# Designing an antibody against UDP-N-acetylglucosamine kinase

The target is UDP-N-acetylglucosamine kinase from Candidatus Glomeribacter gigasporarum.

Target sequence: MRCVICAGPNGSGKTSMITAIAGSEVFSPDFQLIKTKKFVNPDEIANSLKTEFELPEQKHARERLAQQQAIMERRCLIDARESFAFETVMSHPSRISEMLLLKQNNYYLRIYFVSTSDPNINVARVAHRVESQTTTGHDVEPKKVVQRYWRSLQLLPKAIETADEIFIFDNSIWGADHPIPQASITDRGSHCMNPCKRG

Starting antibody Fv, numbered sequentially along each chain: VH: EVQLQQSGPELVKPGASVKMSCKASGYLFAFFDMHWVKQKPGQGLEWIGYIVALYDDSKYNEKFKGKATLTSDKSSSTAYMELSSLTSEDSAVYYCARDQKLSYWGQGTLVTVSA VL: DIVMTQSPATLSVTPGDRVSLSCRASQSGDLVVHWYRQKSHESPRLLIKYTKQSVSGIPSRFSGSGSGSDFTLSINSVEPEDVGVYYCQNEHIDSVTFGSGTKLEIK

A model of the two together, with the target as the first chain:
């Protein structure tokens, strides 16, 4: 059984990373999980709830319910022993607890993690995305974007040690075709995929 | 091929401090937790805390706050633990171990506190 | 704080015996347990991770099971090299808790 996690702070380009995975022969099997009905996407759940939570002041309640439903869907998939994929900011320790649950249930865990070199890049990209209305993303206030950026990076070592494989991407360059691979890490070893500055 | 090589034994006097090292190789040092574990002679294992070199972020077992100080040096892939205000209760073997499931262990550093 | 209690404290066996080592948590839940063996004058060695997963390089005679608050390490045919002290460990995101240990001896 496999679980594929697409992770990273708001505005890091998780969608661009998913597109890069789709274009790679190496990662093609993971893309099939992402394309199927077994991809748990909280943003799609939140959009489906708009008819029940139409008012602007109900936005936080809608988003909270969508996260709860996504968690329940993933628990059902684990109980059914099915391979699946999901997307997360990975800014809360409960995501690591969920990864431990996956490992306890004999899942092979592969994580694709994308971030940027500067949280202000993320803030700018979130603001641009909302203004253009070209994505399904939701408006997140700049202070919360920065907070989640650092929380996600703080949890990254825990994700690295728990995952069977993790691939780390940098999406700092605005307008690039795809995020730049930085590293791959497995239980047996690690290597830098791009000779850039560490640390 | 992950290896953790610890510094040699220490014989120290009560009230002194000691600083020991754990040199890592075979992996990306900055991205993994380095844990420290105490074992008194003939006794079980006791967790001290961990450090993550990427952000110099550390967590301690409450029992060891003020006793142990964890640091690291990314350029040398080395983690350090300093024990202060030593007493006979600090005489033990101290291990470093990588990650939260303690997948790889150093050989241990024996600390003997003797008047 | 979760306390991990191991039993028995000492287990004396004959080579070839099937044995089970118990580890019980003070609280029930979605706990994750790892198992170690420490031979005399050696560092501990990880045997089983995430409650029941095998570890590369560890003989297949070692297996783990359990859930909730009760966890078991099994050795399906004890060999003389298995003498040592066995520890369970509960993983929490920011902390590690060891069990009291079970000493395995050959008669």
């Amino acid at each position: 059984m496999r679980c594929v996690i697409c992770a990273g702070p708001n505005g890091s380009g998780k969608t661009s990373m998913i597109t890069a995975i789709a274009g790679s022969e190496v990662f093609s099997p993971d893309f099939q999980l992402i394309k199927t009905k077994k991809f748990v996407n909280p943003d799609e759940i939140a959009n489906s709830l708009k008819t029940e939570f139409e008012l602007p002041e109900q936005k936080h309640a809608r988003e909270r319910l969508a996260q709860q439903q996504a968690i329940m869907e993933r628990r059902c998939l684990i109980d059914a022993r099915e391979s699946f994929a999901f997307e997360t900011v990975m800014s809360h320790p409960s995501r690591i607890s969920e990864m431990l649950l996956l490992k306890q249930n004999n899942y092979y865990l592969r994580i694709y993690f994308v971030s940027t070199s500067d949280p202000n890049i993320n803030v700018a990209r979130v603001a641009h995305r909302v203004e253009s209305q070209t994505t399904t993303g939701h408006d997140v206030e700049p202070k919360k974007v920065v907070q989640r950026y650092w929380r996600s990076l703080q949890l990254l070592p825990k994700a690295i040690e728990t995952a069977d494989e993790i691939f780390i991407f940098d999406n700092s360059i605005w307008g690039a075709d795809h995020p730049i691979p930085q590293a791959s890490i497995t239980d047996r070893g690690s290597h830098c995929m791009n000779p850039c500055k560490r640390g | 091929e992950v290896q953790l090589q610890q510094s040699g034994p220490e014989l120290v006097k009560p009230g002194a401090s000691v600083k020991m090292s754990c040199k890592a190789s075979g992996y990306l040092f900055a991205f993994f937790d380095m844990h420290w574990v105490k074992q008194k002679p003939g006794q079980g294992l006791e967790w001290i805390g961990y450090i993550v070199a990427l952000y110099d972020d550390s967590k301690y077992n409450e029992k060891f706050k003020g006793k142990a100080t964890l640091t690291s040096d990314k350029s040398s892939s080395t983690a350090y633990m300093e024990l202060s205000s030593l007493t006979s209760e600090d005489s033990a073997v101290y291990y470093c171990a990588r990650d939260q499931k303690l997948s790889y262990w150093g050989q241990g550093t024996l600390v003997t506190v003797s008047a | 704080d979760i306390v991990m209690t191991q039993s028995p404290a000492t287990l004396s066996v004959t080579p070839g015996d099937r044995v089970s080592l118990s580890c019980r948590a003070s609280q029930s839940g979605d706990l994750v347990v790892h198992w170690y063996r420490q031979k005399s004058h050696e560092s501990p060695r990880l045997l089983i991770k995430y409650t029941k997963q095998s570890v590369s390089g560890i003989p297949s005679r070692f297996s783990g099971s359990g859930s909730g608050s009760d966890f078991t390490l099994s050795i399906n045919s004890v060999e003389p090299e298995d003498v040592g002290v066995y520890y369970c460990q509960n993983e929490h995101i920011d902390s590690v808790t060891f069990g009291s240990g079970t000493k395995l001896e050959i008669k």

Every structure and change in binding described here is predicted, not measured.

## Candidate 1

Heavy L28 in CDR-H1 rests against target I185 and S190, with a backbone hydrogen bond to S190. Light L31 in CDR-L1 hydrogen-bonds through its backbone to target Q104. What follows from L to P at heavy position 28 and L to N at light position 31?

Result: The candidate is predicted to bind better and becomes the template. P28 still meets S190 but, lacking an amide hydrogen, cannot donate a backbone bond. N31 only grazes Q104. These contacts do not explain the gain, and neither replacement can be credited alone.

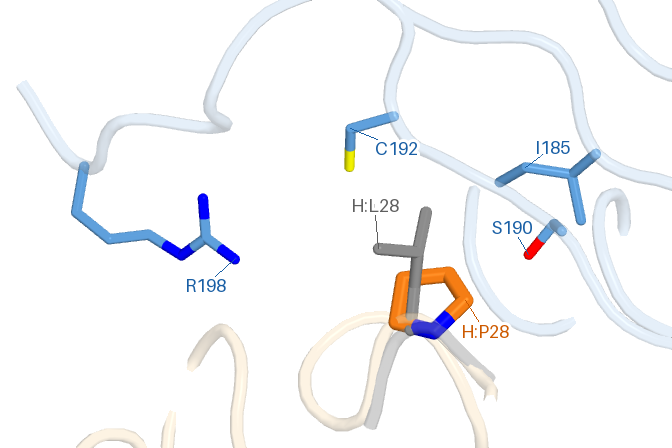
L to P at heavy position 28 near target I185 and S190, with the old side chain gray, the new one orange and target residues blue. Each close-up shows one of several predicted models, with close polar atoms joined by dashes; the text follows the consensus of the predictions, so the two can differ.

## Candidate 2

Light E91 in CDR-L3 lies against target L100. How does E to Q at position 91 fare?

Result: By the model, this candidate is more likely to bind, and it is the new template. Q91 lightly touches target L100 and E161. Glutamine keeps the shape without the charge, probably easing repulsion from E161, which lay near E91 in the starting design.

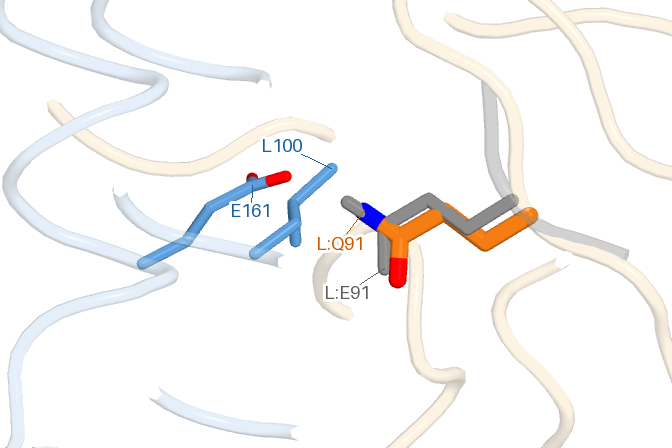
E to Q at light position 91, beside target L100 and E161.

## Candidate 3

Light V32 in CDR-L1 contacts target L100 and Q104, and light Y50 in CDR-L2 covers target L100 and K103. What do V to E at position 32 and Y to L at position 50 do?

Result: Predicted binding is far worse, so the template stays. The model cannot place the antibody reliably. A charge beside nonpolar L100, the loss of the aromatic ring, or both could be responsible.

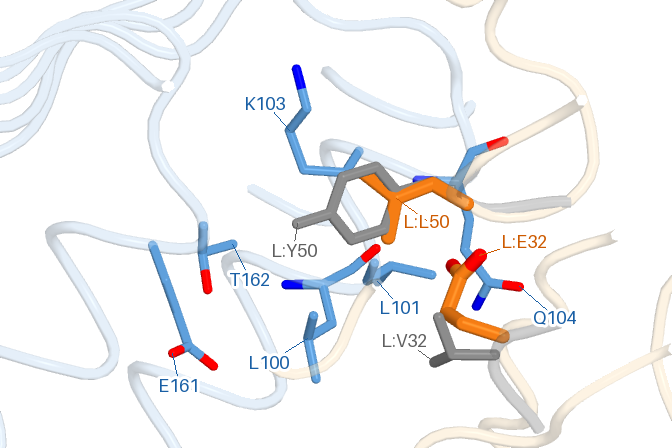
Light V to E at position 32 and Y to L at position 50, overlaid on the template's pose near target L100, K103 and Q104.

## Candidate 4

In the template, heavy P28 sits against target I185 and S190, while light D30 in CDR-L1 has no steady partner. What about P to I at heavy position 28 with D to E at light position 30?

Result: The candidate is about as likely to bind, by the model, and is set aside. I28 retains the S190 contact, and the longer E30 just reaches target S97. Proline's rigidity seems dispensable here.

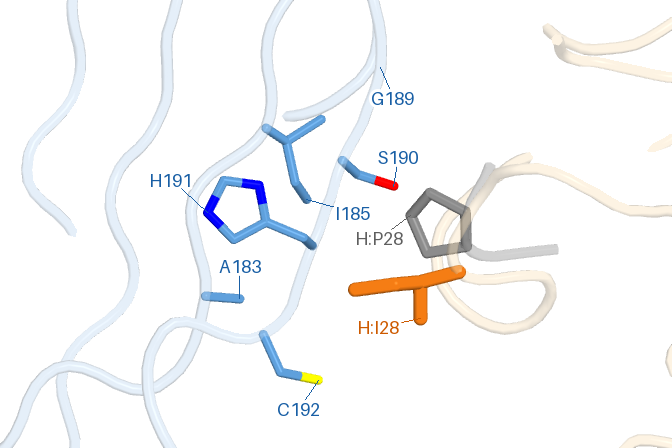
P to I at heavy position 28, near target I185 and S190.

## Candidate 5

Light V32 contacts target L100 and Q104, and light T51 in CDR-L2 hydrogen-bonds to Q104. How does the model treat V to I at position 32 with T to L at position 51?

Result: It predicts similar binding, and the template stands. I32 keeps both contacts, while L51 only brushes Q104. The threonine's hydrogen bond may contribute little.

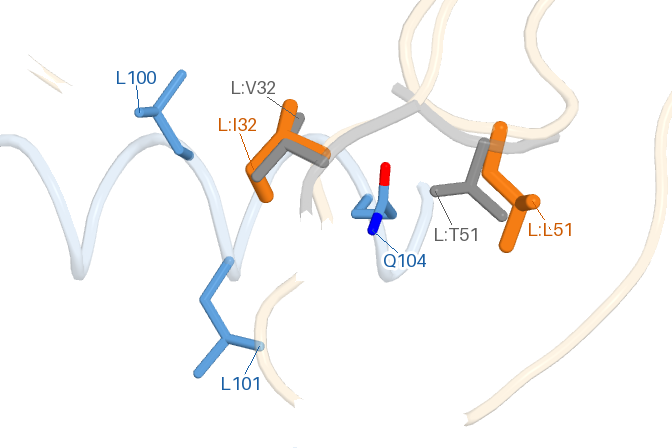
Light V to I at position 32 and T to L at position 51, near target L100, L101 and Q104.

## Candidate 6

Heavy F31 in CDR-H1 leans on target I160, and light Y50 on target L100 and K103. What happens with F to V at heavy position 31 and Y to K at light position 50?

Result: This pair is far less likely to bind, by the model, and is dropped. No dependable pose emerges. Valine may fall short of I160, and lysine trades a flat ring for a positive charge near K103, but their effects cannot be separated.

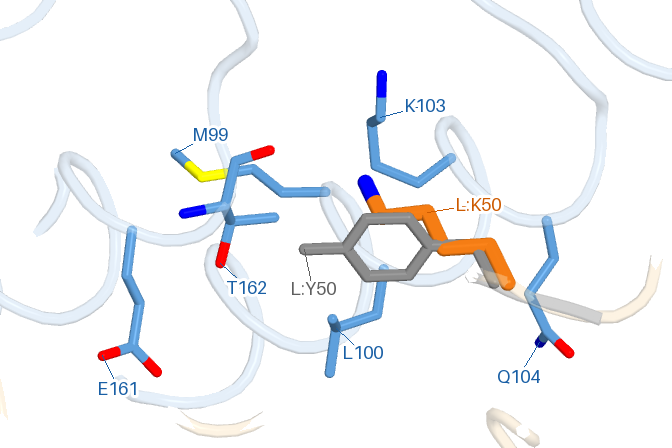
Y to K at light position 50, overlaid on the template's pose near target L100, K103 and Q104.

## Candidate 7

Heavy Q100 in CDR-H3 hydrogen-bonds to target K158 and, through its backbone, to target E161. Light T51 hydrogen-bonds to target Q104. What comes of Q to F at heavy position 100 with T to L at light position 51?

Result: The model predicts better binding, and both replacements enter the template. F100 gives up the K158 bond but keeps the backbone bond and lies against E161. Light L51 and V33 make backbone bonds to Q104, which light Y50 now also contacts. Heavy D33 loses its salt bridge to K158. Closer packing may outweigh the lost polar contacts, though neither replacement is tested alone.

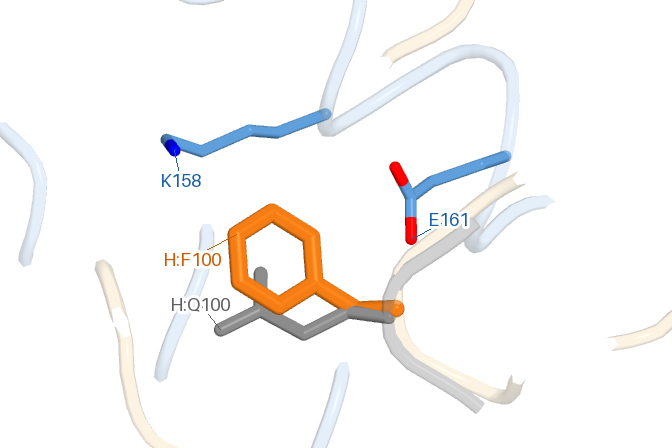
Q to F at heavy position 100, beside target K158 and E161.

## Candidate 8

Heavy F31 now touches target I160 and G199, and light V32 touches target L100 and Q104. What is the effect of F to L at heavy position 31 and V to I at light position 32?

Result: Predicted binding hardly moves, so neither is kept. L31 holds I160 but loses G199, and I32 retains both partners. Each remains nonpolar, which probably preserves the main packing.

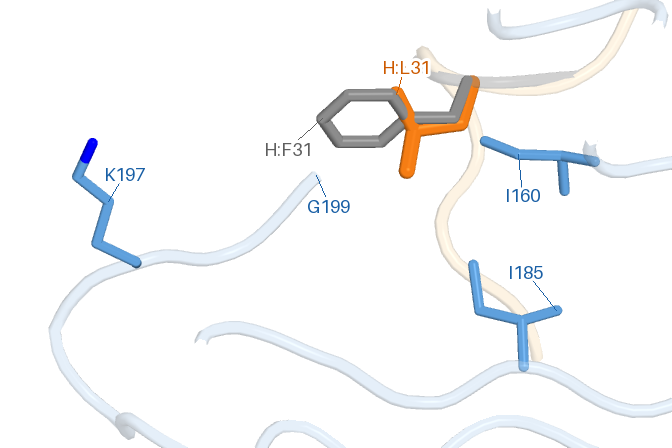
F to L at heavy position 31, near target I160, I185 and G199.

## Candidate 9

Light V55 in CDR-L2 has no steady contact with the target. What does V to E at position 55 do?

Result: The candidate is predicted to bind about as well, leaving the template in place. E55 finds no partner either, so its charge is probably too distant to matter.

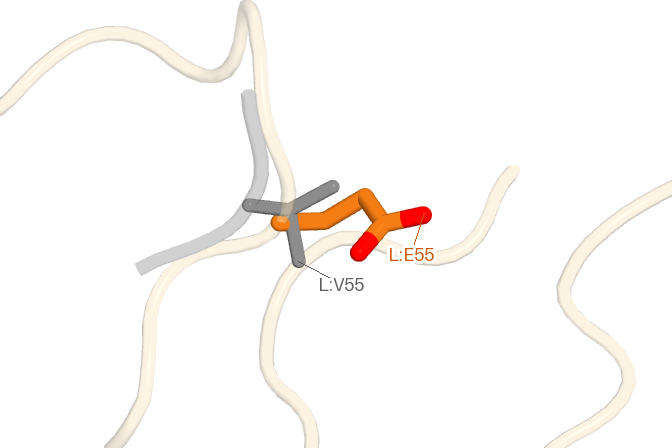
V to E at light position 55, with no target residue close enough to draw.

## Candidate 10

In CDR-H2, heavy Y50 grazes target K158. Heavy Y55 lies along target L153, Q154 and P157 and hydrogen-bonds to the L153 backbone. How do Y to Q at position 50 and Y to T at position 55 fare?

Result: They are predicted to bind worse and are not adopted. Q50 still grazes K158. The shorter T55 keeps L153 and Q154 but loses P157 and the hydrogen bond. Salt bridges also shift: heavy D33 takes K158 from light D94, and light K49 loses target D187. Reduced reach at position 55 is a plausible cause, though not an isolated one.

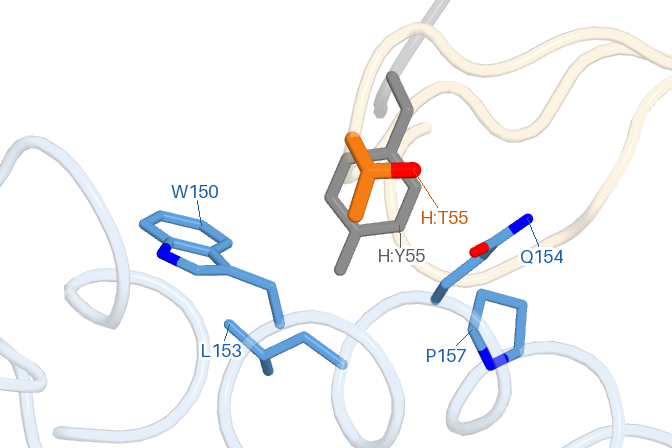
Y to T at heavy position 55, near target L153, Q154 and P157.

## Candidate 11

Light V32 rests on target L100 and Q104. What does V to I at position 32 do on its own?

Result: The model finds it no more or less likely to bind, and valine stays. I32 meets the same residues, suggesting that an extra carbon fits but adds little.

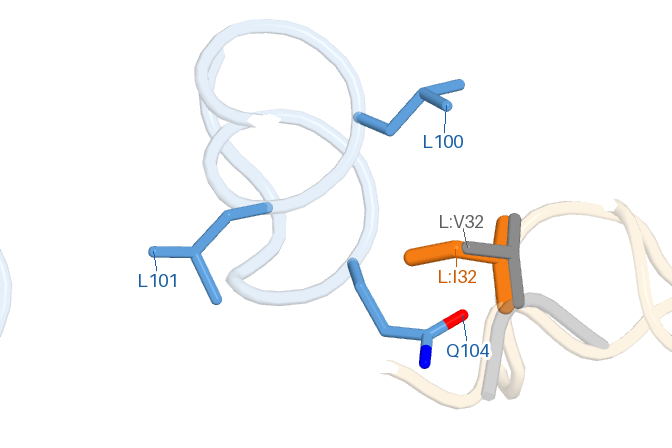
V to I at light position 32, near target L100, L101 and Q104.

## Candidate 12

Heavy F31 contacts target I160 and G199. What about F to L at position 31 alone?

Result: Binding is predicted to be much the same, and phenylalanine remains. L31 keeps only I160, so nonpolar contact there appears sufficient without a ring.

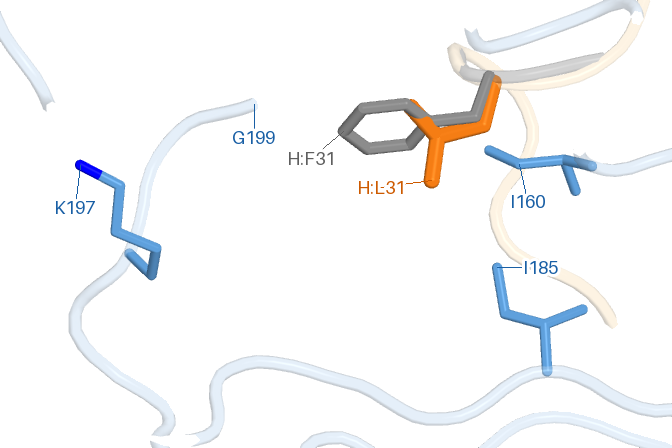
F to L at heavy position 31, beside target I160 and G199.

## Candidate 13

Heavy Y27 in CDR-H1 skims target S190, and light Y50 spans target L100, K103 and Q104. What follows from Y to W at both heavy position 27 and light position 50?

Result: The candidate is less likely to bind, by the model, so the template holds. W27 settles against target G189 and S190, while W50 exchanges Q104 for target T162. Light V32 also loses Q104, and heavy F32 loses target E161 and I185. Either larger ring might be displacing the surrounding loops.

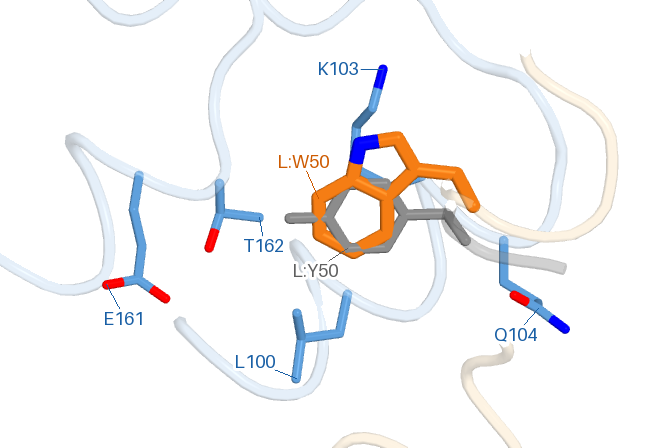
Y to W at light position 50, near target L100, K103, Q104 and T162.

## Candidate 14

Light Y50 lies across target L100, K103 and Q104. How does Y to S at position 50 fare?

Result: This single replacement is predicted to bind far worse and is discarded. The model finds no convincing placement. Serine retains a hydroxyl but not the ring, so tyrosine's broad packing surface is probably what matters. That also fits the candidates with leucine or lysine here.

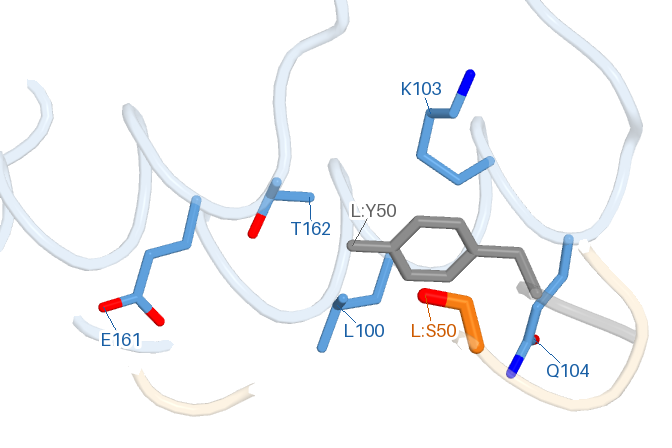
Y to S at light position 50, near target L100, K103 and Q104.

## Candidate 15

Light K52 in CDR-L2 sits near target R81, another positive residue. What does K to L at position 52 change?

Result: Predicted binding stays level, and lysine is retained. L52 lightly touches target Q104, while light Y50 loses that contact. The repulsion may be weak, or its relief offset.

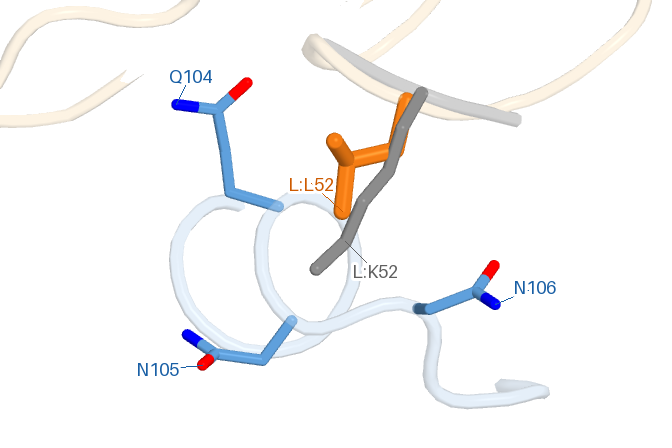
K to L at light position 52, near target Q104, N105 and N106.

## Candidate 16

Light V33 in CDR-L1 makes a backbone hydrogen bond to target Q104. What happens with V to I at position 33?

Result: The model predicts comparable binding, and the template is unchanged. I33 makes the same bond, which presumably depends little on the side chain.

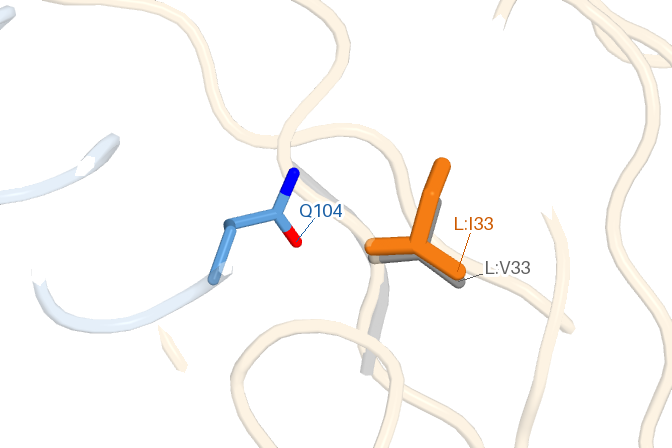
V to I at light position 33, beside target Q104.

## Candidate 17

Heavy D33 in CDR-H1 lies near target E161, and both are negative. What comes of D to S at position 33?

Result: By the model, the candidate is about equally likely to bind, so aspartate stays. S33 hydrogen-bonds to E161 through both side chain and backbone. However, heavy F100 loses its packing on E161, and target D187 switches from light K49 to heavy R98 and K101. Gains and losses may cancel.

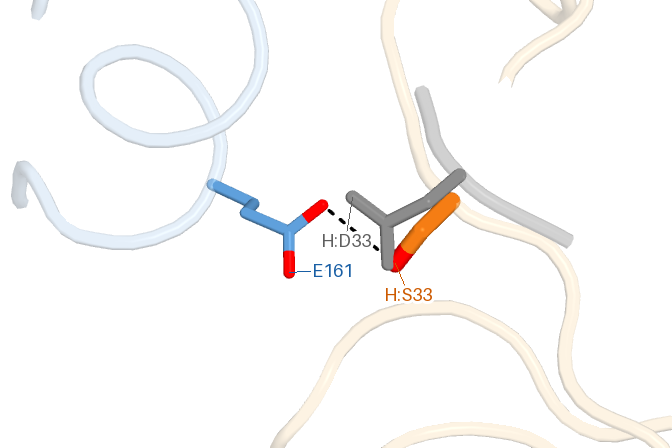
D to S at heavy position 33, beside target E161.

## What this target wants from a binder

Candidate 7 is the best overall, predicted to bind far better than the start, with moderate confidence in its interface. It carries heavy P28 and F100 and light N31, L51 and Q91.

Final sequence: VH: EVQLQQSGPELVKPGASVKMSCKASGYPFAFFDMHWVKQKPGQGLEWIGYIVALYDDSKYNEKFKGKATLTSDKSSSTAYMELSSLTSEDSAVYYCARDFKLSYWGQGTLVTVSA VL: DIVMTQSPATLSVTPGDRVSLSCRASQSGDNVVHWYRQKSHESPRLLIKYLKQSVSGIPSRFSGSGSGSDFTLSINSVEPEDVGVYYCQNQHIDSVTFGSGTKLEIK

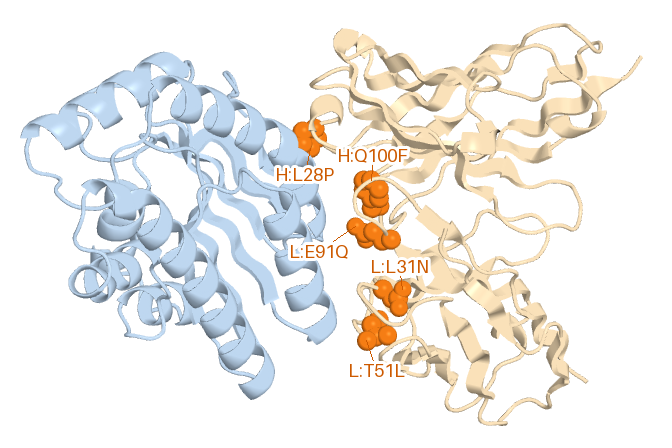
The final complex, with the target pale blue, the binder pale orange and side chains that differ from the start as orange spheres.

On the target helix bearing L100, K103 and Q104, the predictions favor tyrosine at light position 50, valine or isoleucine at light position 32, and backbone hydrogen bonds to Q104 from light positions 31, 33 and 51.

Along target L153 to E161, they favor keeping heavy Y55 for its reach, phenylalanine or leucine at heavy position 31 against I160, and neutral glutamine at light position 91. Heavy F32 and F100 pack on E161, although F100 improves the prediction only in a test shared with light L51. Salt bridges from light D94 to target K158 and light K49 to target D187 complete the modelled interface.

The predictions argue most strongly against losing the ring at light position 50, and also disfavor the candidate with tryptophan there. A negative charge at light position 91 is best avoided, but relieving like charges does not always help, as heavy position 33 and light position 52 show.